# A minibinder against a Clostridiaceae DUF2935 protein

The target is a DUF2935 domain-containing protein from Clostridiaceae, possibly one domain of a longer chain. Its binding site is a helical surface with both nonpolar and charged side chains.

Target sequence: MYNVYRRIQLYCYTLATNLTCVFNELLLWTDISSEHPIFIETVAKLTNKKLPKKLLDELKKVNSDFSKLNKKVENLKKRCFSHGPANPYVIMEIKKIIHEFFQYDMYFINLLCNIMEYEKEDKVWQTLLHHIHHEQKFMYELFTQLYKQL

The binder has 69 residues and faces the site with its third and fourth helices and the loop between them.

Starting binder sequence: MDEEREREYERALEELGLDQEEFRRRSGGPNDPQALEVIALAIATRNDSERAKEPARDILEDILEELEQ

This is the structural model for those sequences.
Amino acid sequence: MYNVYRRIQLYCYTLATNLTCVFNELLLWTDISSEHPIFIETVAKLTNKKLPKKLLDELKKVNSDFSKLNKKVENLKKRCFSHGPANPYVIMEIKKIIHEFFQYDMYFINLLCNIMEYEKEDKVWQTLLHHIHHEQKFMYELFTQLYKQL
Amino acid sequence: MDEEREREYERALEELGLDQEEFRRRSGGPNDPQALEVIALAIATRNDSERAKEPARDILEDILEELEQ
Repeated sequence: MYNVYRRIQLYCYTLATNLTCVFNELLLWTDISSEHPIFIETVAKLTNKKLPKKLLDELKKVNSDFSKLNKKVENLKKRCFSHGPANPYVIMEIKKIIHEFFQYDMYFINLLCNIMEYEKEDKVWQTLLHHIHHEQKFMYELFTQLYKQL
Repeated sequence: MDEEREREYERALEELGLDQEEFRRRSGGPNDPQALEVIALAIATRNDSERAKEPARDILEDILEELEQ
């Protein structure tokens, strides 16, 4: 297995001067994070994995939380570009969104560890879960770097 | 795998822009039990946003590489 971050990940090198890059990263990764629980739930259902209802409900919560965050990012972007260039209030709102992301991401990472306890002998199932887990950890690091540059 | 599942599998791979013959070869074919999870993932990605299709391809490739070891 190799590190495959080449496809869609770009680091923003000078964030103080390019809020468009920050908004693009936030929109991309909140959207992907909202889709990951759907992948897991759908694969589990179609392959008859017997996951506790509690874990399935937690996956739905993760989907909902990241979907709402994605909408917050989109709304903030629209306000920012409708009323002129970046100002301190926009930066503060971006930092609040990143804090929410950290909270949701830590919750999801812990949830993934719980789900990994099921069907441990299923290599395909475990590979799906580990891939998602690695991506969510990468996002945590990415957003940590974005936060530091604001 | 029945004919309806086969058609769903083919549609999902086409929507992802993936080579169907290569995926069938690498997954062990539509009757292999492990192929069911690949098929389920391909189906799960059919109605996702356009942005989500690239991550789905990455997951599928990672799974196929694991199967080939």

Every complex described here is a computed model, so structures and binding outcomes alike are predicted rather than measured. Each variant is built on the parent sequence, meaning the best design so far, and its swaps carry forward only if it outranks that parent.

## Helix 4 and its neighbor

In p.Asp62Leu, leucine replaces a binder aspartate on helix 4 that rests against target Thr127 and hydrogen-bonds to target His131. Relative to the parent sequence, the swap greatly weakens the predicted association. The model finds no dependable placement for this variant, so its contacts are unknown. Leucine is close to aspartate in size but cannot accept a hydrogen bond, which suggests that the link to His131 matters.

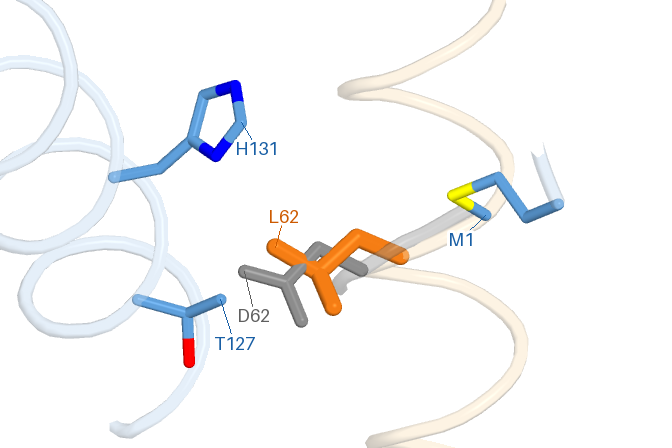
The p.Asp62Leu swap, with the old side chain in gray, the new one in orange, and target Met1, Thr127 and His131 in blue. Only one of the repeated predictions is pictured each time, with dashes for its possible hydrogen bonds; some don't hold up in repeat predictions, and the text doesn't count them.

The next variant pairs p.Leu41Met with p.Glu54Ile. Binder Leu41, on helix 3, sits among target Phe39, Val43 and Leu128, while binder Glu54, on helix 4, lies against target Arg7. Benchmarked against the parent sequence, the pair ranks lower for predicted binding. Its docking is uncertain. A more flexible side chain in the hydrophobic patch could be costly, as could losing an acid near arginine, but the two effects cannot be separated here.

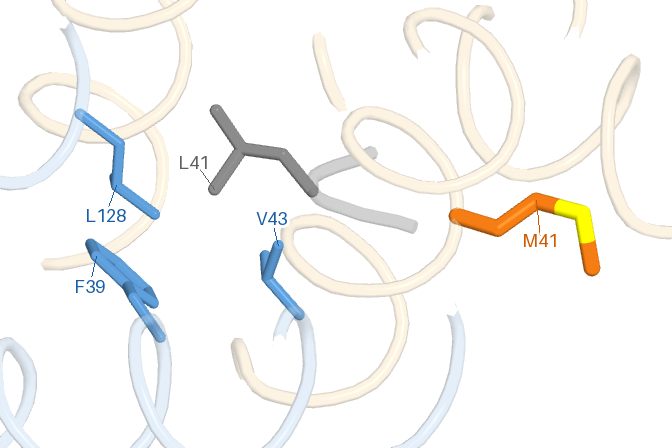
The p.Leu41Met swap, overlaid on the parent's pose, with target Phe39, Val43 and Leu128.

With p.Glu54Met, only the binder glutamate beside target Arg7 changes. The modelled complex binds far less tightly than that of the parent sequence. No reliable arrangement emerges, but since methionine keeps a long side chain and drops the charge, reach alone seems insufficient.

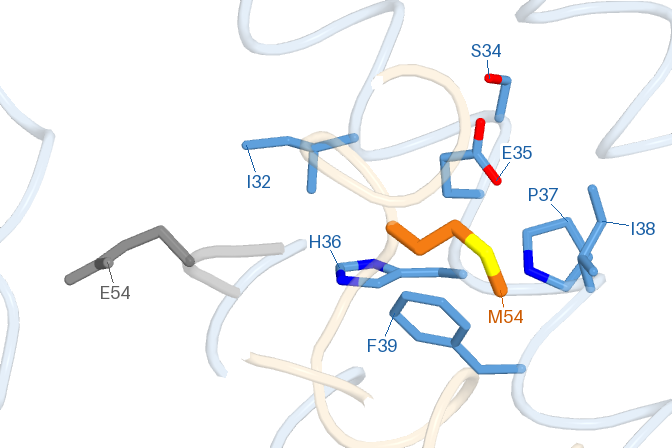
The p.Glu54Met swap, overlaid on the parent's pose, with target residues including Ile32, Glu35 and Phe39.

Another option at that Arg7 contact is a branched side chain, p.Glu54Leu. For predicted binding, this swap is detrimental. The placement is again uncertain. Every variant with a nonpolar residue at binder position 54 falls behind, so glutamate probably offers useful charge complementarity, although the starting model shows no salt bridge from it.

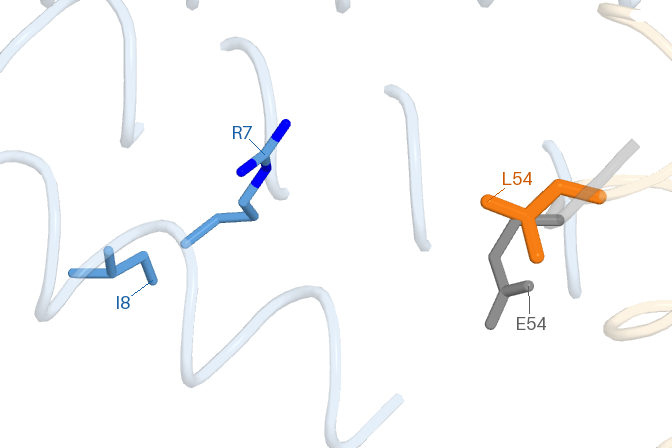
The p.Glu54Leu swap with target Arg7 and Ile8.

## The loop between helices 3 and 4

Binder Asp48 touches target Phe39 and Glu35, which puts two negative charges close together, and p.Asp48Met makes the binder side neutral. Relative to the parent sequence, this greatly strengthens the predicted association, and the variant becomes the new parent.

Met48 lies against Phe39, and neighboring binder Ser49 gains backbone and side-chain hydrogen bonds to Glu35. Binder Ala56 loses its contact with Phe39, while binder Asp58 is no longer close to the like charge of target Glu135. The likely benefit is relief of repulsion, together with a flexible, sulfur-containing side chain that suits an aromatic ring.

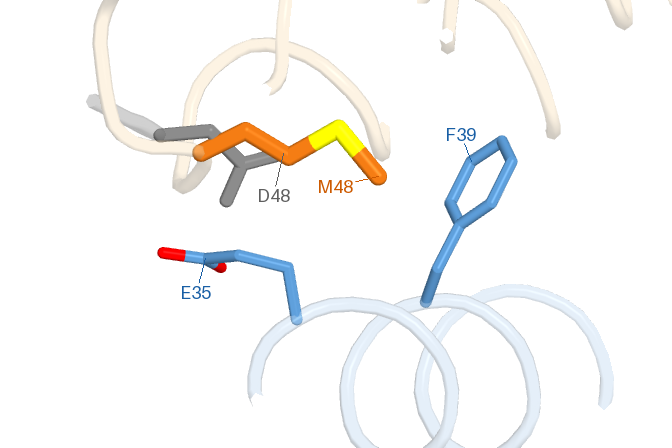
The p.Asp48Met swap with target Glu35 and Phe39.

One residue along, p.Ser49Lys replaces the binder serine that now hydrogen-bonds to target Asp31 and Glu35. Benchmarked against the parent sequence, the variant ranks far lower for predicted binding. It has no well-defined position on the target. Lysine looks attractive beside two acids, but its long side chain probably cannot reproduce serine's close hydrogen-bonding geometry.

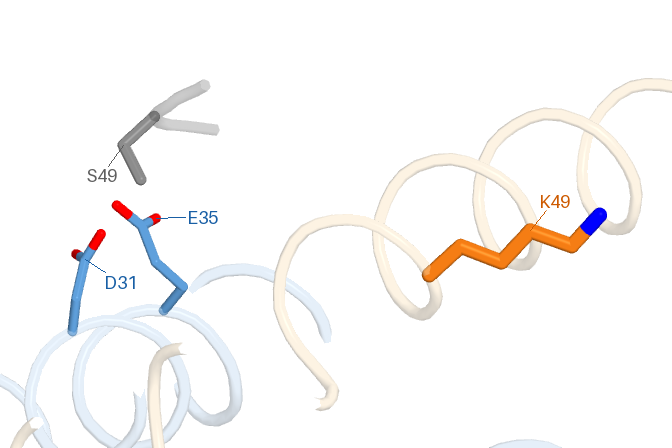
The p.Ser49Lys swap, overlaid on the parent's pose, with target Asp31 and Glu35.

## Polar contacts along helix 4

Back at the binder aspartate that hydrogen-bonds to target His131, p.Asp62Tyr introduces an aromatic ring. The complex is predicted to bind far less tightly than that of the parent sequence. Tyr62 touches target Met1 and Thr127 but makes no bond to His131. Binder Gln34 and Asp58 pick up contacts, while binder Thr45, Ile59 and Glu66 lose theirs with target Phe39, Leu128 and Lys123, respectively. As with leucine, extra nonpolar surface seems a poor exchange for the carboxylate.

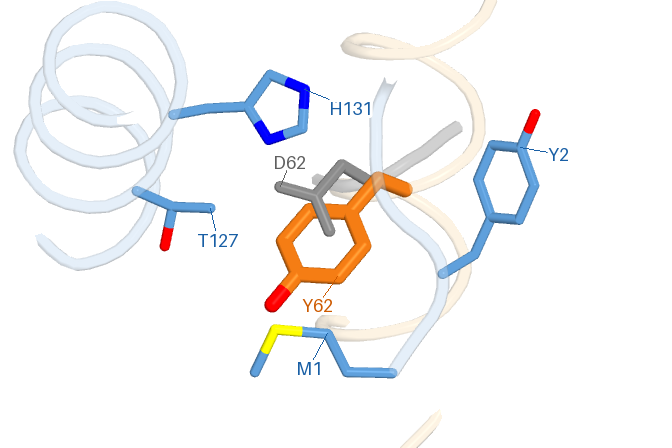
The p.Asp62Tyr swap with target Met1, Tyr2, Thr127 and His131.

The swap p.Arg51Glu reverses the charge of a binder residue that leans on target Leu28 and forms a salt bridge with target Asp31. For predicted binding, it is strongly detrimental. Glu51 only grazes Leu28, and the salt bridge is gone. Contacts along helix 3 rearrange, and binder Ser49 loses its backbone hydrogen bond to target Glu35. Arginine probably suits this spot because it offers both a long stem for the leucine and a positive tip for the aspartate.

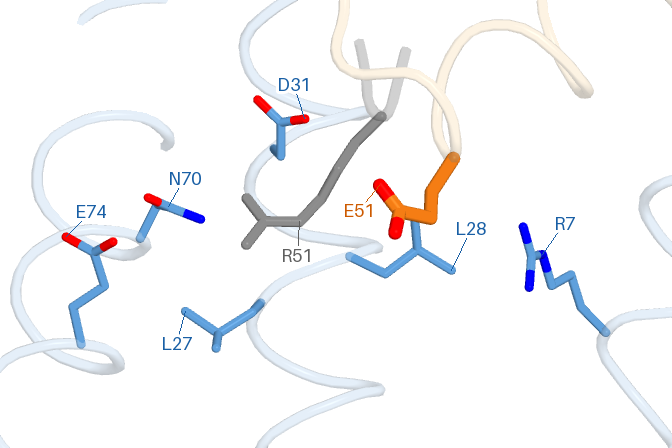
The p.Arg51Glu swap with target residues including Arg7, Leu28 and Asp31.

## Helix 3 and the rim of the interface

On helix 3, binder Ile43 contacts target Leu46, and p.Ile43Leu simply moves a branch of its side chain. Relative to the parent sequence, the swap greatly weakens the computed association. Leu43 hardly reaches Leu46, while binder Gln34 gains a contact with target Val124. Isoleucine's shape may fit better, but so small a change in contacts does not explain the size of the loss.

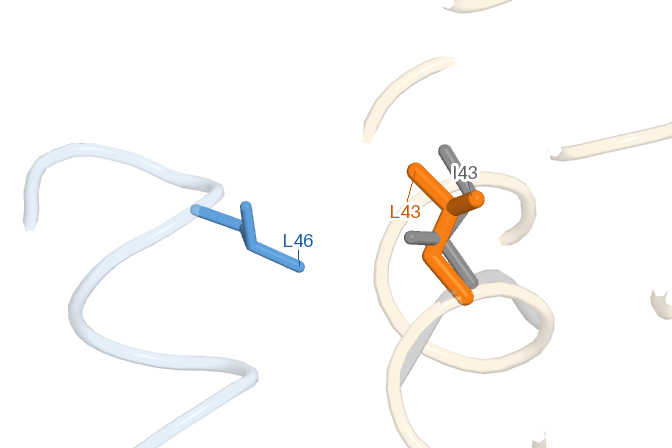
The p.Ile43Leu swap with target Leu46.

Next, p.Arg5Tyr accompanies p.Glu37Gln. Binder Arg5, on helix 1, just brushes target Leu46. Binder Glu37, on helix 3, touches target Thr47 and Val124, forms a salt bridge with target Lys49 and sits near the like charge of target Asp122. Benchmarked against the parent sequence, this variant ranks far lower for predicted binding. The model cannot place it reliably. Glutamine would remove the attraction along with the repulsion, but neither swap can be blamed individually.

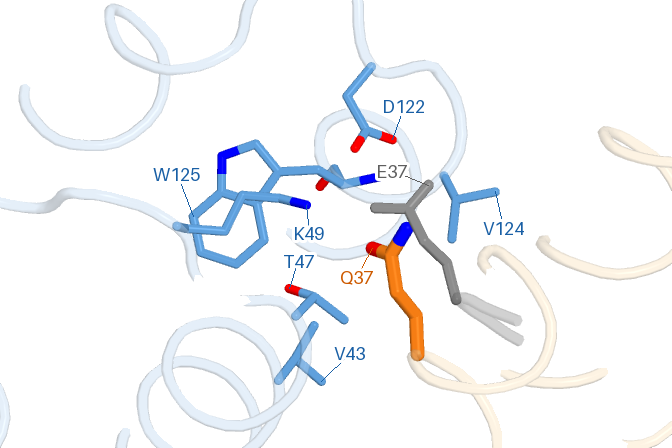
The p.Glu37Gln swap with target residues including Thr47, Lys49, Asp122 and Val124.

Combining p.Ser49Lys with p.Glu66Gln alters both the binder serine bonded to target Asp31 and Glu35 and a helix 4 glutamate that meets target Lys123 through packing and a backbone hydrogen bond. The complex is expected to bind far less tightly than that of the parent sequence. Its geometry is unresolved. Since p.Ser49Lys alone carries a large penalty, it could account for the result, and we learn little about position 66.

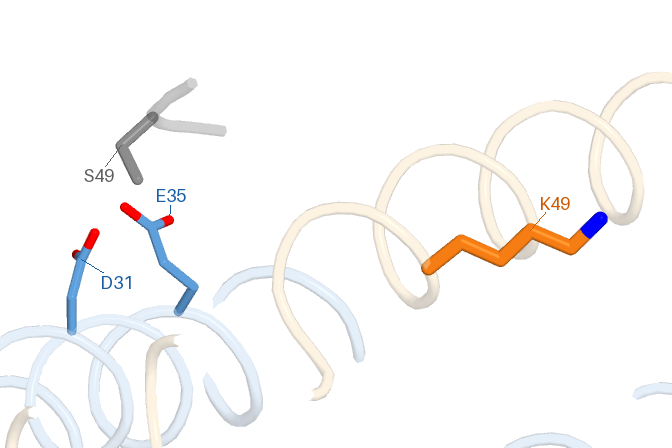
The p.Ser49Lys swap of the paired variant, overlaid on the parent's pose, with target Asp31 and Glu35.

## The early turns of helix 4

Binder Pro55 rests on target Ile32, and p.Pro55Arg exchanges its rigid ring for a long, positive side chain. For predicted binding, the swap is beneficial, and it joins Met48 in the parent sequence.

Arg55 lies against target Phe39 and forms a salt bridge with target Glu135. The whole binder shifts, bringing its Leu36, Glu37 and Ala40 against target Thr47, Val43 and Thr42, respectively. Binder Glu37 gives up Thr47 and its salt bridge to target Lys49, and binder Leu41 leaves target Leu128. The new charge pair may help, as may removing proline from a helix, though neither can be disentangled from the shift.

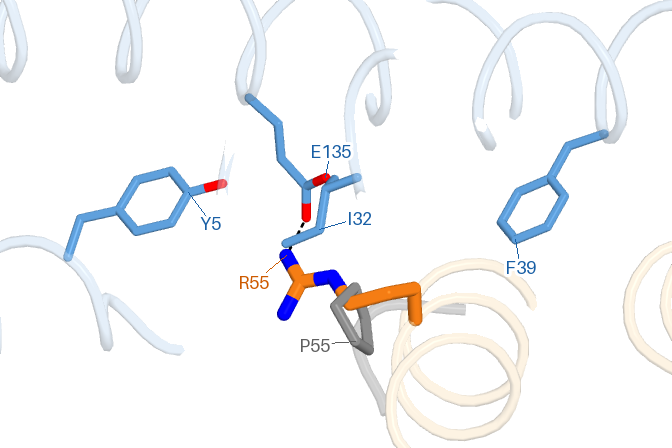
The p.Pro55Arg swap with target Tyr5, Ile32, Phe39 and Glu135.

## The contact face of helix 3

Binder Ala40 now nestles among target Thr42, Val43 and Leu46, and p.Ala40Phe adds a phenyl ring there. Relative to the parent sequence, this greatly weakens the predicted association. There is no trustworthy pose to inspect, but the helices probably approach too closely to admit a ring.

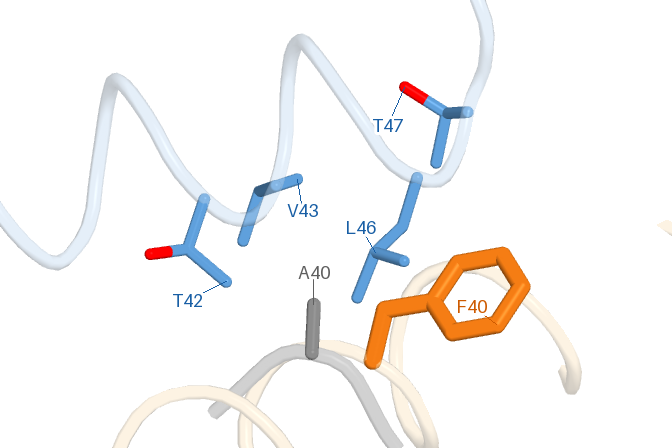
The p.Ala40Phe swap with target Thr42, Val43, Leu46 and Thr47.

Another variant puts leucine among the same target residues with p.Ala40Leu, and adds p.Asp58Gln at a helix 4 position that now only skims target His131. Benchmarked against the parent sequence, it ranks far lower for predicted binding. Its docking is also uncertain. Crowding at binder position 40 would fit both this result and the phenylalanine one, although Gln58 may contribute.

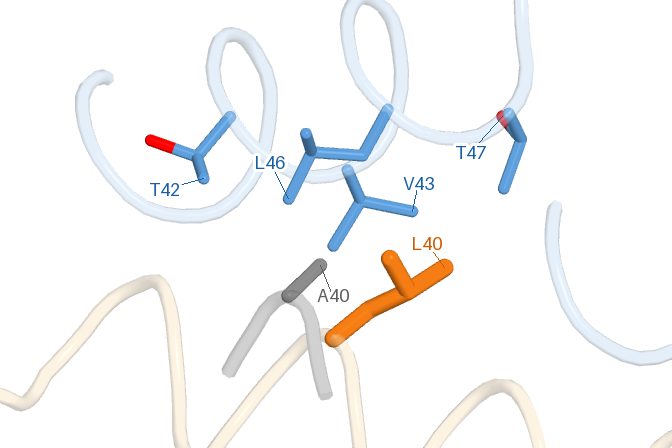
The p.Ala40Leu swap with target Thr42, Val43, Leu46 and Thr47.

A turn earlier on helix 3, p.Leu36Gly and p.Glu37Ala shorten adjacent side chains. Binder Leu36 touches target Thr47, while binder Glu37 touches target Val43 and Val124 and remains near target Asp122. The modelled complex binds more tightly than that of the parent sequence, and both swaps carry forward.

Gly36 has only marginal contact with Thr47, as does Ala37 with Thr47 and Val124. With the Lys49 salt bridge already gone, removing the glutamate may relieve repulsion from Asp122 at little cost. Reduced bulk could also help, and the credit belongs to the pair.

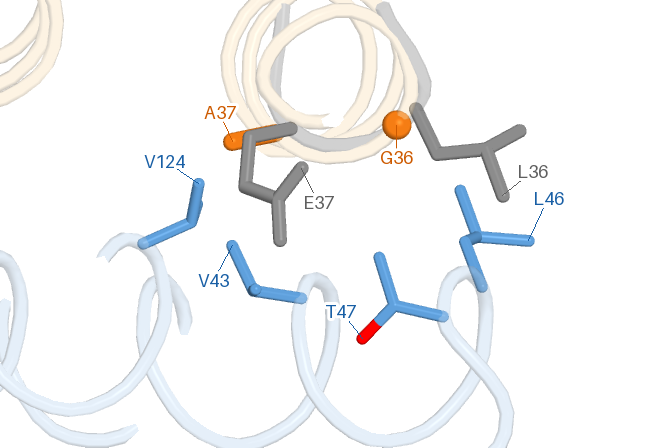
The p.Leu36Gly and p.Glu37Ala swaps with target Val43, Leu46, Thr47 and Val124.

## Helix 4 opposite target His131

The swap p.Asp62Glu adds one methylene to the binder acid that hydrogen-bonds to target His131. For predicted binding, it is about neutral, so the parent sequence keeps aspartate. Glu62 preserves the hydrogen bond and touches target Thr127. Binder Arg51 regains a salt bridge to target Asp31, and binder Glu66 moves its packing from target Lys123 to Thr127. Set beside leucine and tyrosine, this suggests that the carboxylate matters more than its exact reach.

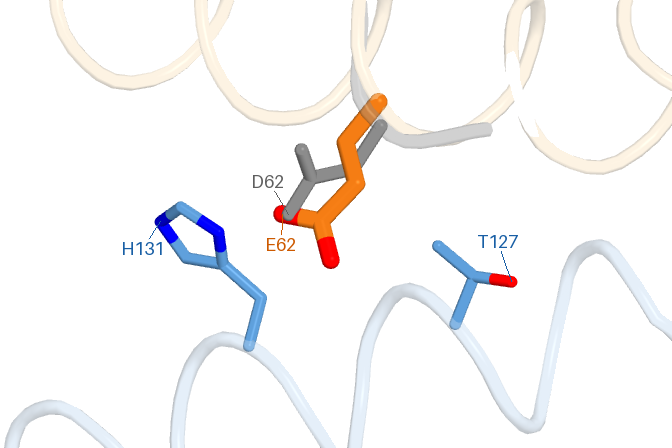
The p.Asp62Glu swap with target Thr127 and His131.

## The interface as a whole

The best design carries p.Leu36Gly, p.Glu37Ala, p.Asp48Met and p.Pro55Arg. It ranks far above the start for predicted binding, and its interface is modelled with confidence.

Final binder sequence: MDEEREREYERALEELGLDQEEFRRRSGGPNDPQAGAVIALAIATRNMSERAKERARDILEDILEELEQ

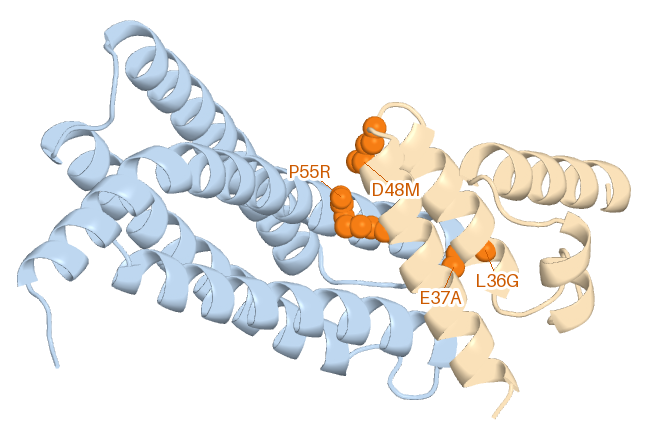
The whole final complex, with the target in pale blue, the binder in pale orange and the side chains that differ from the start as orange spheres.

The predictions favor a largely nonpolar center around target Phe39, covered by binder Leu41, Ala44, Thr45, Met48 and Ile59. Binder Ile63 and Leu67 extend that surface over target Val124. Where helix 3 meets target Thr42, Val43 and Leu46, shape appears critical, with a small alanine preferred at binder position 40 and isoleucine over leucine at 43.

Around this center, the models favor an acid at binder position 62 for target His131, along with serine at 49, arginine at 51 and 55, glutamate at 54, and small residues at 36 and 37 taken together. Binder Ser49, Glu54 and Arg55 make no clear contacts in the final model, so their support comes from the comparisons between variants.

The changes to avoid, on these predictions, are acids at binder positions 48 and 51 facing target Glu35 and Asp31, bulk at 40, lysine at 49, and hydrophobic replacements for the acids at 54 and 62.